Designing a minibinder for a bacterial 3-keto-5-aminohexanoate cleavage enzyme

A lone proline set within a helix, with an isoleucine on either side, marks this site on the bacterial 3-keto-5-aminohexanoate cleavage enzyme. Around it, helices and loops present both nonpolar and charged side chains.

The target sequence: MDNKIIITAAITGSVHIPTMSDYLPITPDQIVEDAVVAHEAGAAIAHIHVRNPENGLPTSSPELFMEVCSRIKARCNIVLLPTTGGGMNQTTEEKLIPIKQLKPEMCSFDPAPFNFGIFQLAGRFEKYKYDWEKDYLEMCKNVTFRPTFSDDMIYAKTFLEIETKPELEIYELGHISYVKWLLEENLLKTPVHLQFVFGPMVGWMTPSVKHLVLIHDEAIEVLGENNFTWSVAAGGRFQIPITTTAMAMGAKNVRVGLEDSIYAGKSILAKTSAEQVNIVKRIAKEFSLEPASSDEARQILGLKGLDKVNF

The starting binder, 72 residues long: HGGMTPAEKKARLIELANRLNNYMEDFDYDDDRAIEIFVRALRTAVRALDAGDDIDEDDLDELEALIDELER

In silico complex, binder last:
Amino acid sequence: MDNKIIITAAITGSVHIPTMSDYLPITPDQIVEDAVVAHEAGAAIAHIHVRNPENGLPTSSPELFMEVCSRIKARCNIVLLPTTGGGMNQTTEEKLIPIKQLKPEMCSFDPAPFNFGIFQLAGRFEKYKYDWEKDYLEMCKNVTFRPTFSDDMIYAKTFLEIETKPELEIYELGHISYVKWLLEENLLKTPVHLQFVFGPMVGWMTPSVKHLVLIHDEAIEVLGENNFTWSVAAGGRFQIPITTTAMAMGAKNVRVGLEDSIYAGKSILAKTSAEQVNIVKRIAKEFSLEPASSDEARQILGLKGLDKVNF
Amino acid sequence: HGGMTPAEKKARLIELANRLNNYMEDFDYDDDRAIEIFVRALRTAVRALDAGDDIDEDDLDELEALIDELER
Repeated sequence: MDNKIIITAAITGSVHIPTMSDYLPITPDQIVEDAVVAHEAGAAIAHIHVRNPENGLPTSSPELFMEVCSRIKARCNIVLLPTTGGGMNQTTEEKLIPIKQLKPEMCSFDPAPFNFGIFQLAGRFEKYKYDWEKDYLEMCKNVTFRPTFSDDMIYAKTFLEIETKPELEIYELGHISYVKWLLEENLLKTPVHLQFVFGPMVGWMTPSVKHLVLIHDEAIEVLGENNFTWSVAAGGRFQIPITTTAMAMGAKNVRVGLEDSIYAGKSILAKTSAEQVNIVKRIAKEFSLEPASSDEARQILGLKGLDKVNF
Repeated sequence: HGGMTPAEKKARLIELANRLNNYMEDFDYDDDRAIEIFVRALRTAVRALDAGDDIDEDDLDELEALIDELER
């Protein structure tokens, strides 16, 4: 297992809008197909958001999550990692409805507040495919993703109850202290799985080798080296350089996918998340790393298995 | 050559790490040679950053040579 790298494909997300790429998966068919093809390329985990099939607006519909997850499970054994991000107008209980219904092997967990600085993209288009797109990009000037400490306790208790392993999304050094706090409350179990998340979005940790070394060192100091596994995700042109740096540092997991970058090269649109999986696979060979299978990822991360999901 | 102080070695490392970060925008991951050099530069940079006060000047020299090649 020391020669294995877990590759997560983040399929569609909620950052990119349909106008940015015709290849962005929108419908359940497109999301399912991109996840299955990413798995065939070597992804062990698929990170899932859903969108309104008619216009691509990100949504938290439990019905769409159930459809997408059950259709992927019918085609391959990939680990499914649905988002808990939800809409900014949803209560914590509403955000948790899809996860409680699915009882997935993994889900995302953002324990700390952060701003989501995608508004700079709003001025780049003279014409949008859909009326919602410009306002969506601009809304982040007026909203913050802001779980309270009480919200975090509700999330963590729920994940323990449904036996779902959270991927803890860490955007800044201080966010690691939330993980330590939840461990002290007996609301998380070691080893935890961390994902260090990097810009270039305004308000996120700026992508650099120095910053990744620093935040990894902080996680060791605060949590203890044997108490976590870790991954990285980075936006845009930094996706591949940051995942490459993580492999150089011994990370167990790296994330690519159309959620984080719509490109497969300078000014070249990626047609599938699998194209980015293949790029990381070629680079992993330089580290003598092979893609972990989904079953190997289950062993490495201590996951409950597909026989215990509710989809 | 010279005996750099720990502070001078850290300053040089920060400068080299910044050059490596600037290269990230131009990384040609269709080029196997560029991948090889970038991987070596990252391994060297990580090793040096982890060294604290014990940065090896040979690592700084190697990192600079690798970055020079990437920047060509």

All structures and effects on binding described here come from computation, and none is measured. Residues numbered above 200 belong to the target, and the others named belong to the binder. Each variant is built from, and compared with, the best design so far, called the parent sequence.

What happens to binding with phenylalanine in place of Asn21 and tyrosine in place of Glu36?

Result: Predicted binding gets much weaker. In helix 1, Asn21 hydrogen-bonds to the backbone of Val209. Phenylalanine touches more of the target but cannot make that bond, and Met24, Phe27 and Leu42 each lose a contact, suggesting that the ring displaces its neighbours. Position 36 only grazes Glu286 either way.

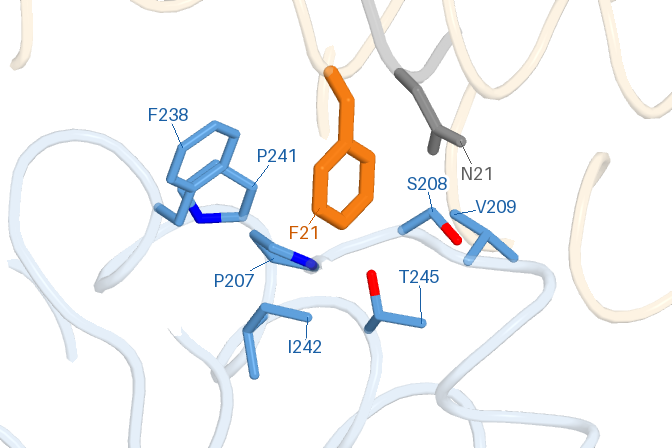
Phenylalanine in place of Asn21, near Ser208 and Val209, with the old side chain gray, the new one orange and target residues blue. Throughout, dashed lines are the polar contacts of just the one model drawn; the text counts only contacts that most of the models share.

Do histidine in place of Tyr29 and alanine in place of Leu42 help or harm?

Result: They harm predicted binding. In the loop, histidine keeps much of tyrosine's packing but loses Ala264 and the backbone hydrogen bond to Arg282. In helix 2, alanine is too short to rest against Thr244 and Thr245 as leucine does. Either loss could be responsible.

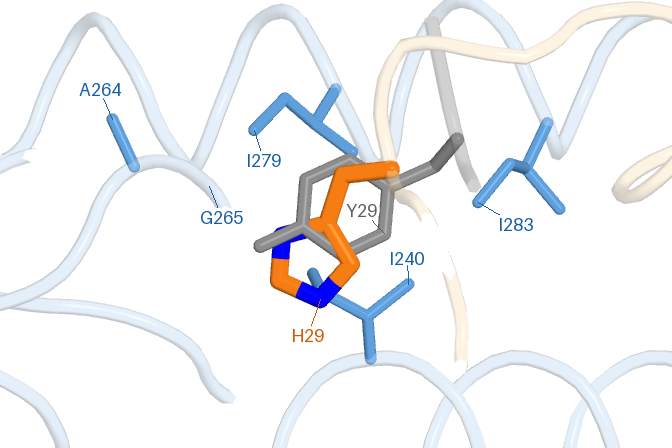
Histidine in place of Tyr29, near Ile240, Gly265 and Ile279.

Do phenylalanine in place of Met24 and arginine in place of Glu36 weaken binding?

Result: No, they are predicted to strengthen it, and both enter the parent sequence. Phe24 keeps methionine's contacts with Phe238 and Pro241 and trades Ile242 for Val209. Arg36 settles against Glu286, which glutamate hardly reaches. A ring in a nonpolar patch and a positive charge beside an acid could both contribute.

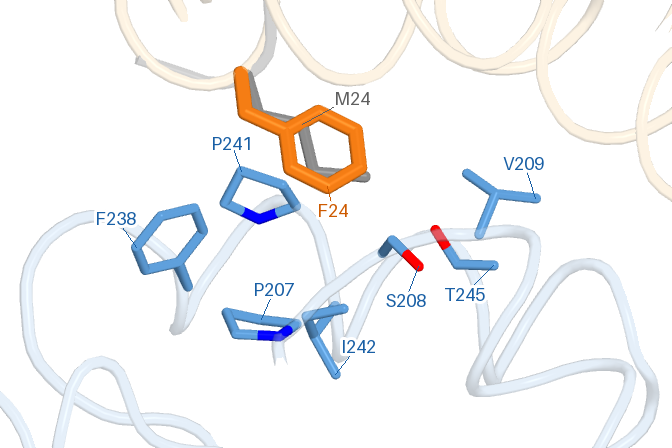
Phenylalanine in place of Met24, near Val209, Phe238 and Pro241.

What happens with tyrosine in place of Leu20, asparagine in place of Tyr29, leucine in place of Ile35 and arginine in place of Phe38?

Result: Predicted binding gets much weaker, and the binder cannot be placed reliably. In the parent sequence, Leu20 brushes Val209, Tyr29 lies against Ile240 and Ile279, Ile35 meets Ile283, and Phe38 covers Pro241 and Thr244. Swapping two rings for polar groups plausibly spoils this packing, though no new contacts can be read.

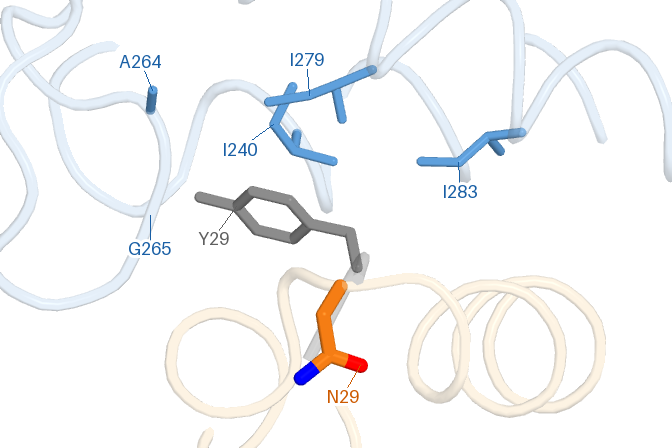
Asparagine in place of Tyr29, overlaid on the parent's pose near Ile240 and Ile279.

Do histidine in place of Leu42 and tyrosine in place of Leu49 help or harm?

Result: They harm modelled binding. His42 hydrogen-bonds to Thr245 where leucine packs against it, while Tyr49 keeps the same partners, Val209, Lys210 and Val213. Helix 1 gains some contacts, but Asn21 and Phe24 both let go of Val209, so the larger side chains may shift the fit.

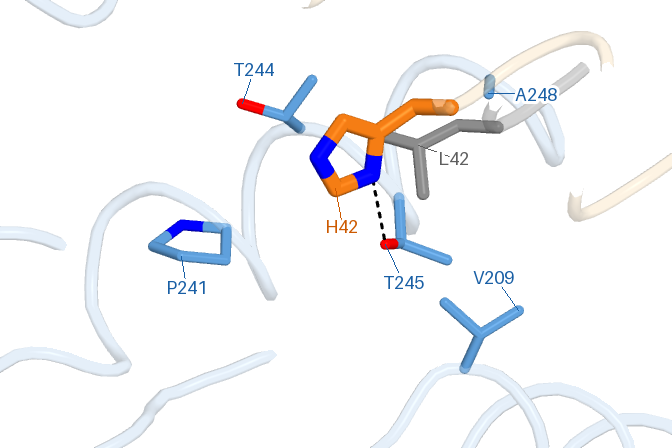
Histidine in place of Leu42, near Pro241, Thr244 and Thr245.

Do leucine in place of Phe38 and alanine in place of Leu42 weaken binding?

Result: Yes, greatly, in the prediction. Leu38 keeps Thr244 but loses Pro241, and Ala42 only skims the two threonines. Phe24 also loses Val209 and Phe238. Shrinking two neighbouring side chains probably leaves the centre of the interface underfilled.

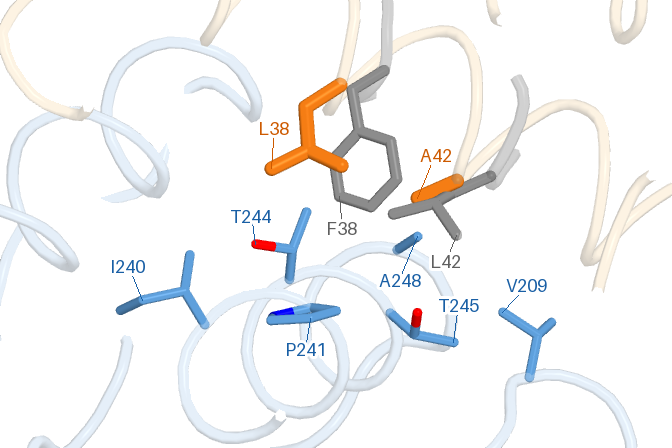
Leucine in place of Phe38 and alanine in place of Leu42, near Pro241, Thr244 and Thr245.

What happens with phenylalanine in place of Glu25 and valine in place of Arg43?

Result: Computed binding gets much weaker. Phe25 lies against Arg237 and Lys266 without glutamate's salt bridge to Arg237. The short valine scarcely reaches Phe287, on which arginine's long chain rests. A bulky ring among charges may be to blame, or the lost packing, or both.

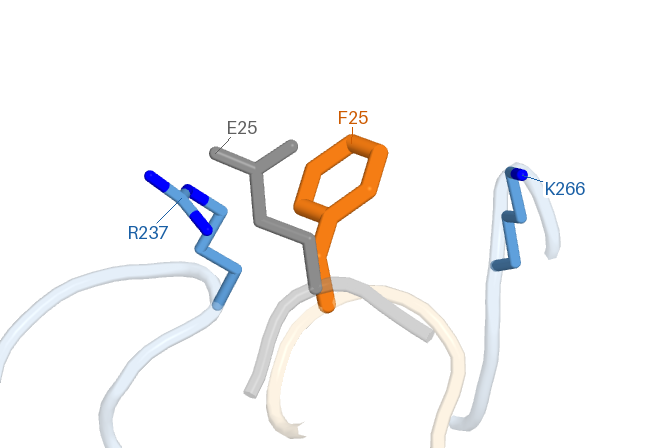
Phenylalanine in place of Glu25, near Arg237 and Lys266.

Do glutamate in place of Ile14 and arginine in place of Asp50 help or harm?

Result: They help predicted binding, and both join the parent sequence. Ile14 hardly meets Lys210, whereas Glu14 forms a salt bridge with it. Asp50 sits near the similarly negative Asp217, whereas Arg50 pairs with that acid, hydrogen-bonds to His216 and leans on Val213. Better charge matching is the likely reason, with each substitution's share unknown.

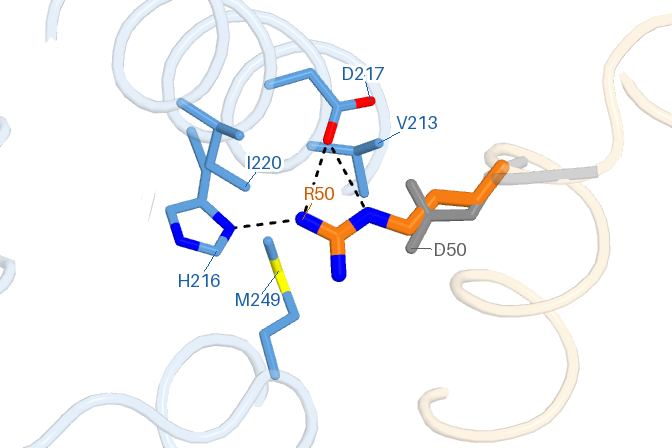
Arginine in place of Asp50, near Val213, His216 and Asp217.

Do isoleucine in place of Phe24 and aspartate in place of Glu25 weaken binding?

Result: Yes, the predicted loss is large. Isoleucine holds Phe238 and Pro241 but gives up the ring's reach to Ser208, Val209 and Ile242. Aspartate preserves the salt bridge to Arg237, so suspicion falls on position 24.

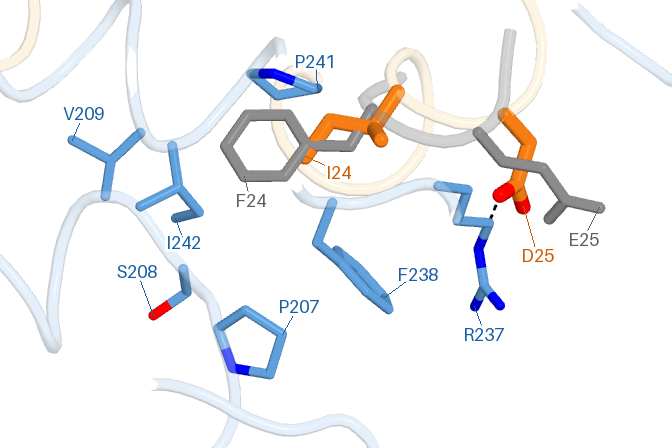
Isoleucine in place of Phe24 and aspartate in place of Glu25, near Arg237, Phe238 and Pro241.

What happens with aspartate in place of Glu25 and proline in place of Asp30?

Result: Nothing really; predicted binding is roughly unchanged, and the parent sequence stays. Asp25 again pairs with Arg237. In the loop, Pro30 exchanges a salt bridge with Arg282 for a backbone hydrogen bond, while Tyr29 loses its bonds to Gly265 and Arg282. Aspartate thus seems tolerable at 25, which further implicates Ile24 in the previous variant.

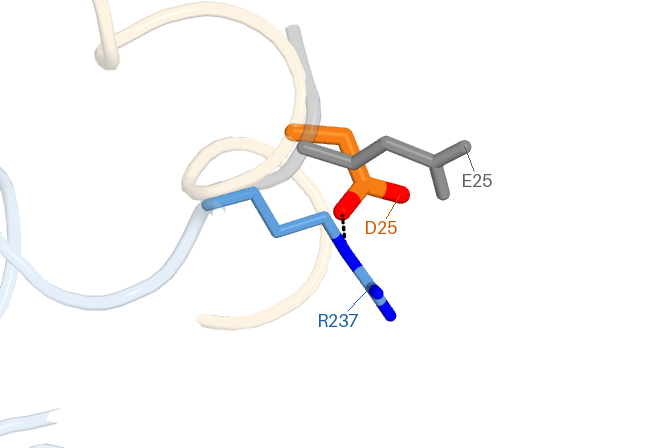
Aspartate in place of Glu25, near Arg237.

Do isoleucine in place of Phe27 and alanine in place of Leu42 help or harm?

Result: They harm predicted binding badly. The loop's Phe27 spans Ile240, Pro241 and Ile283, while isoleucine merely brushes Pro241. Alanine again withdraws from Thr244 and Thr245. Both changes remove nonpolar packing, the probable cost, although Ala42 has not been tried alone.

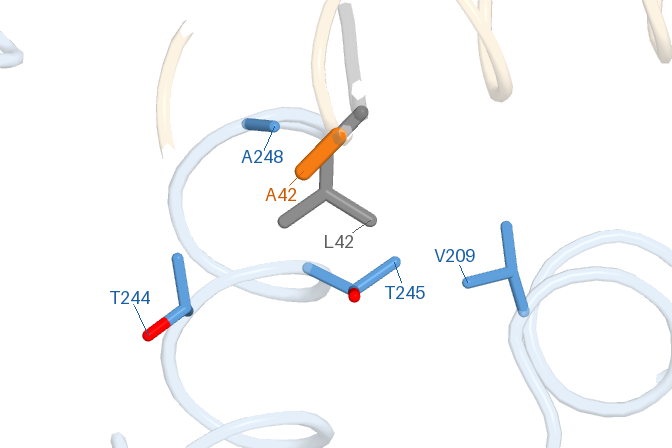
Alanine in place of Leu42, near Thr244, Thr245 and Ala248.

Do methionine in place of Phe24, aspartate in place of Glu25, methionine in place of Asp26 and glutamate in place of Leu49 weaken binding?

Result: Yes, they are predicted to. Met24 retains only Pro241, Met26 forfeits a salt bridge with Lys266, and Glu49 trades Val209 for Lys210. Asp25 still pairs with Arg237. Thinner packing and the missing charge pair may both matter.

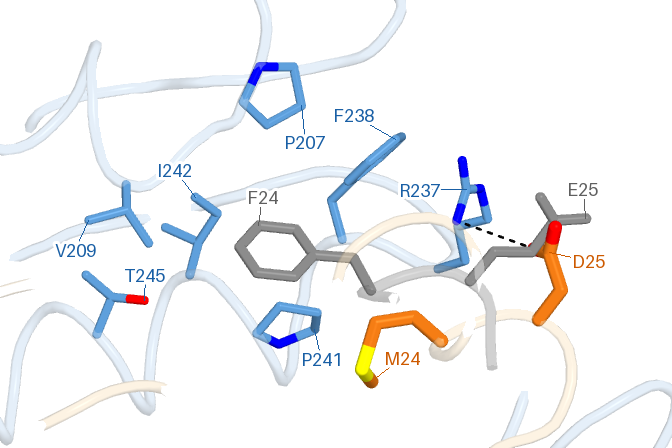
Methionine in place of Phe24 and aspartate in place of Glu25, near Arg237, Phe238 and Pro241.

What happens with isoleucine in place of Glu14, phenylalanine in place of Glu25, aspartate in place of Arg36 and aspartate in place of Arg50?

Result: Modelled binding gets much weaker. The salt bridges to Lys210, Arg237 and Asp217 disappear, and the new aspartates at 36 and 50 face Glu286 and Asp217. Phe25 rests on Arg237 and Phe238, apparently too little to offset the lost attraction and added repulsion.

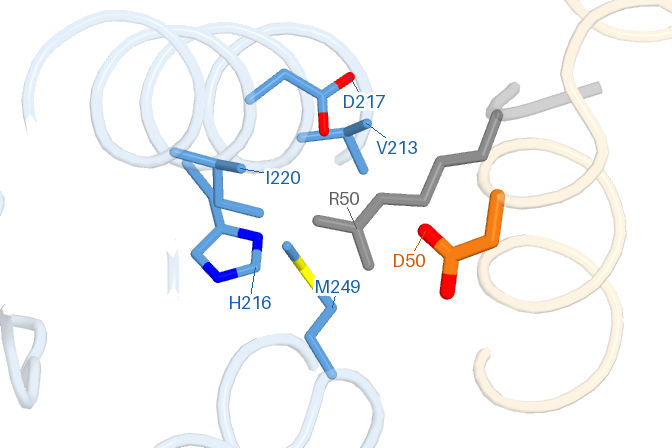
Aspartate in place of Arg50, near His216 and Asp217.

Do alanine in place of Phe24 and leucine in place of Arg50 help or harm?

Result: They harm computed binding severely. Alanine touches only Pro241 in the patch that the ring covers. Leucine can neither pair with Asp217 nor hydrogen-bond to His216, and it hardly reaches Val213. Each helix seems to lose an anchor.

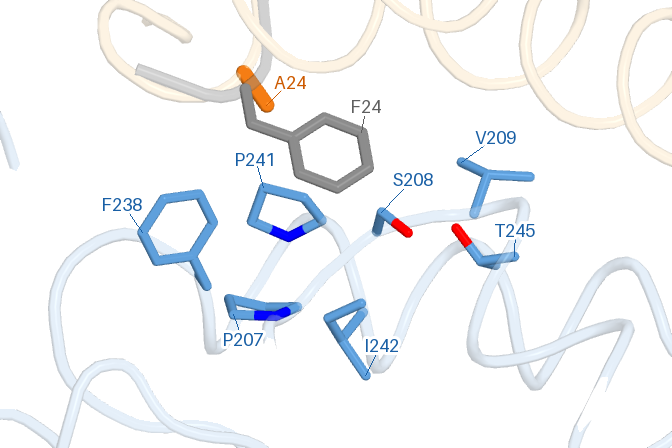
Alanine in place of Phe24, near Val209, Phe238 and Pro241.

Do arginine in place of Asn18, proline in place of Glu25, isoleucine in place of Val39 and isoleucine in place of Val46 weaken binding?

Result: No, they strengthen predicted binding, and all four enter the parent sequence. Ile46 adds Ala248 to valine's contacts with Val213 and Met249, and Ile39 stays against Glu286 and Phe287. Pro25 lies on Arg237 and Phe238, so the salt bridge there appears dispensable. Position 18 has no lasting contact either way, while Arg36 gains a salt bridge with Glu286. Fuller packing may help, but no single substitution can take the credit.

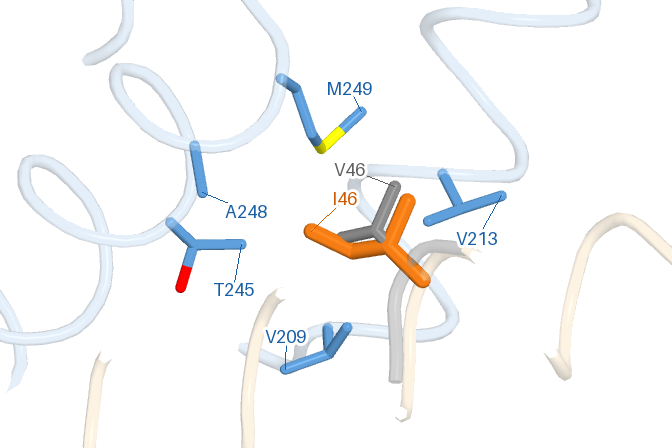
Isoleucine in place of Val46, near Val213, Ala248 and Met249.

What happens with arginine in place of Phe24, tyrosine in place of Arg36, methionine in place of Leu42 and phenylalanine in place of Arg50?

Result: Predicted binding gets much weaker, with no trustworthy arrangement of the complex to show why. The substitutions remove the partners of Glu286 and Asp217, alter the side chain facing Thr244 and Thr245, and put a charge where Phe24 meets nonpolar residues. Any of these could contribute.

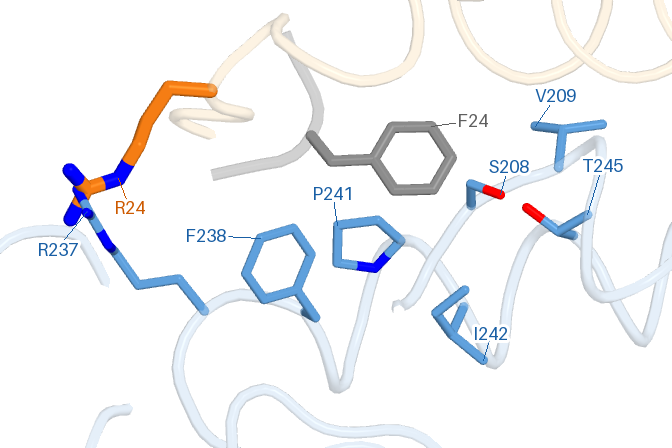
Arginine in place of Phe24, overlaid on the parent's pose near Phe238 and Pro241.

Do tyrosine in place of Ile35 and histidine in place of Arg36 help or harm?

Result: They harm predicted binding. Tyr35 keeps Ile283 and hydrogen-bonds to Arg282 but leaves Glu286, and Phe27 loses Ile283. His36 offers Glu286 a hydrogen bond instead of a salt bridge. Crowding by tyrosine or the loss of a full positive charge could explain the decline.

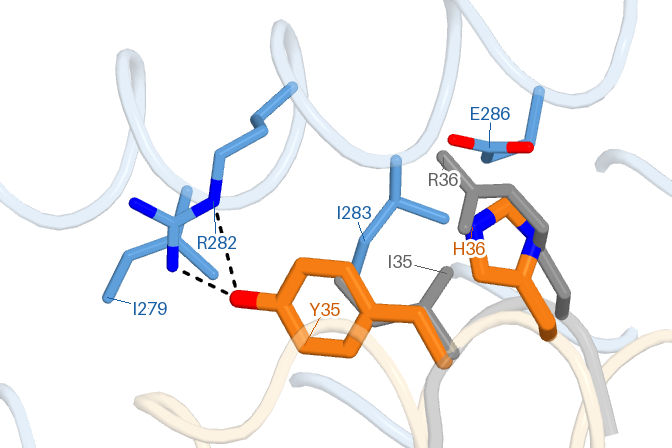
Tyrosine in place of Ile35 and histidine in place of Arg36, near Arg282, Ile283 and Glu286.

The best design overall carries Glu14, Arg18, Phe24, Pro25, Arg36, Ile39, Ile46 and Arg50. It is predicted to bind far better than the starting binder, through a confidently modelled interface.

Its sequence: HGGMTPAEKKARLEELARRLNNYFPDFDYDDDRAIRIFIRALRTAIRALRAGDDIDEDDLDELEALIDELER

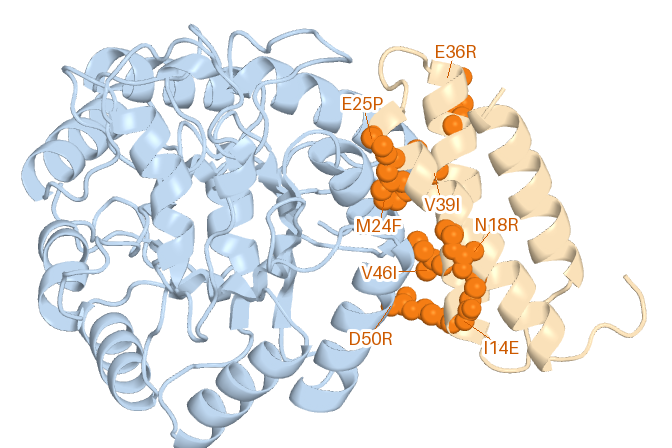
The whole final complex, with the target pale blue, the binder pale orange and side chains that differ from the start as orange spheres.

For this target, the predictions favor phenylalanines at 24, 27 and 38 around Pro241, with Tyr29 against Ile240 and Ile279. Along helix 2 they favor substantial aliphatic side chains: Ile35, Ile39, Leu42, Ile46 and Leu49. At the edges they favor opposite charges, with Arg36 facing Glu286, Arg50 facing Asp217 and possibly an acid near Lys210. The best design also keeps a small polar Asn21 beside Ser208 and a long Arg43 over Phe287, while position 25 accepts an acid or proline. Because the substitutions come in groups, these preferences are inferences, but the predictions argue against shrinking or charging the nonpolar centre, adding rings at 21, 25 or 35, and setting acids opposite Asp217 or Glu286.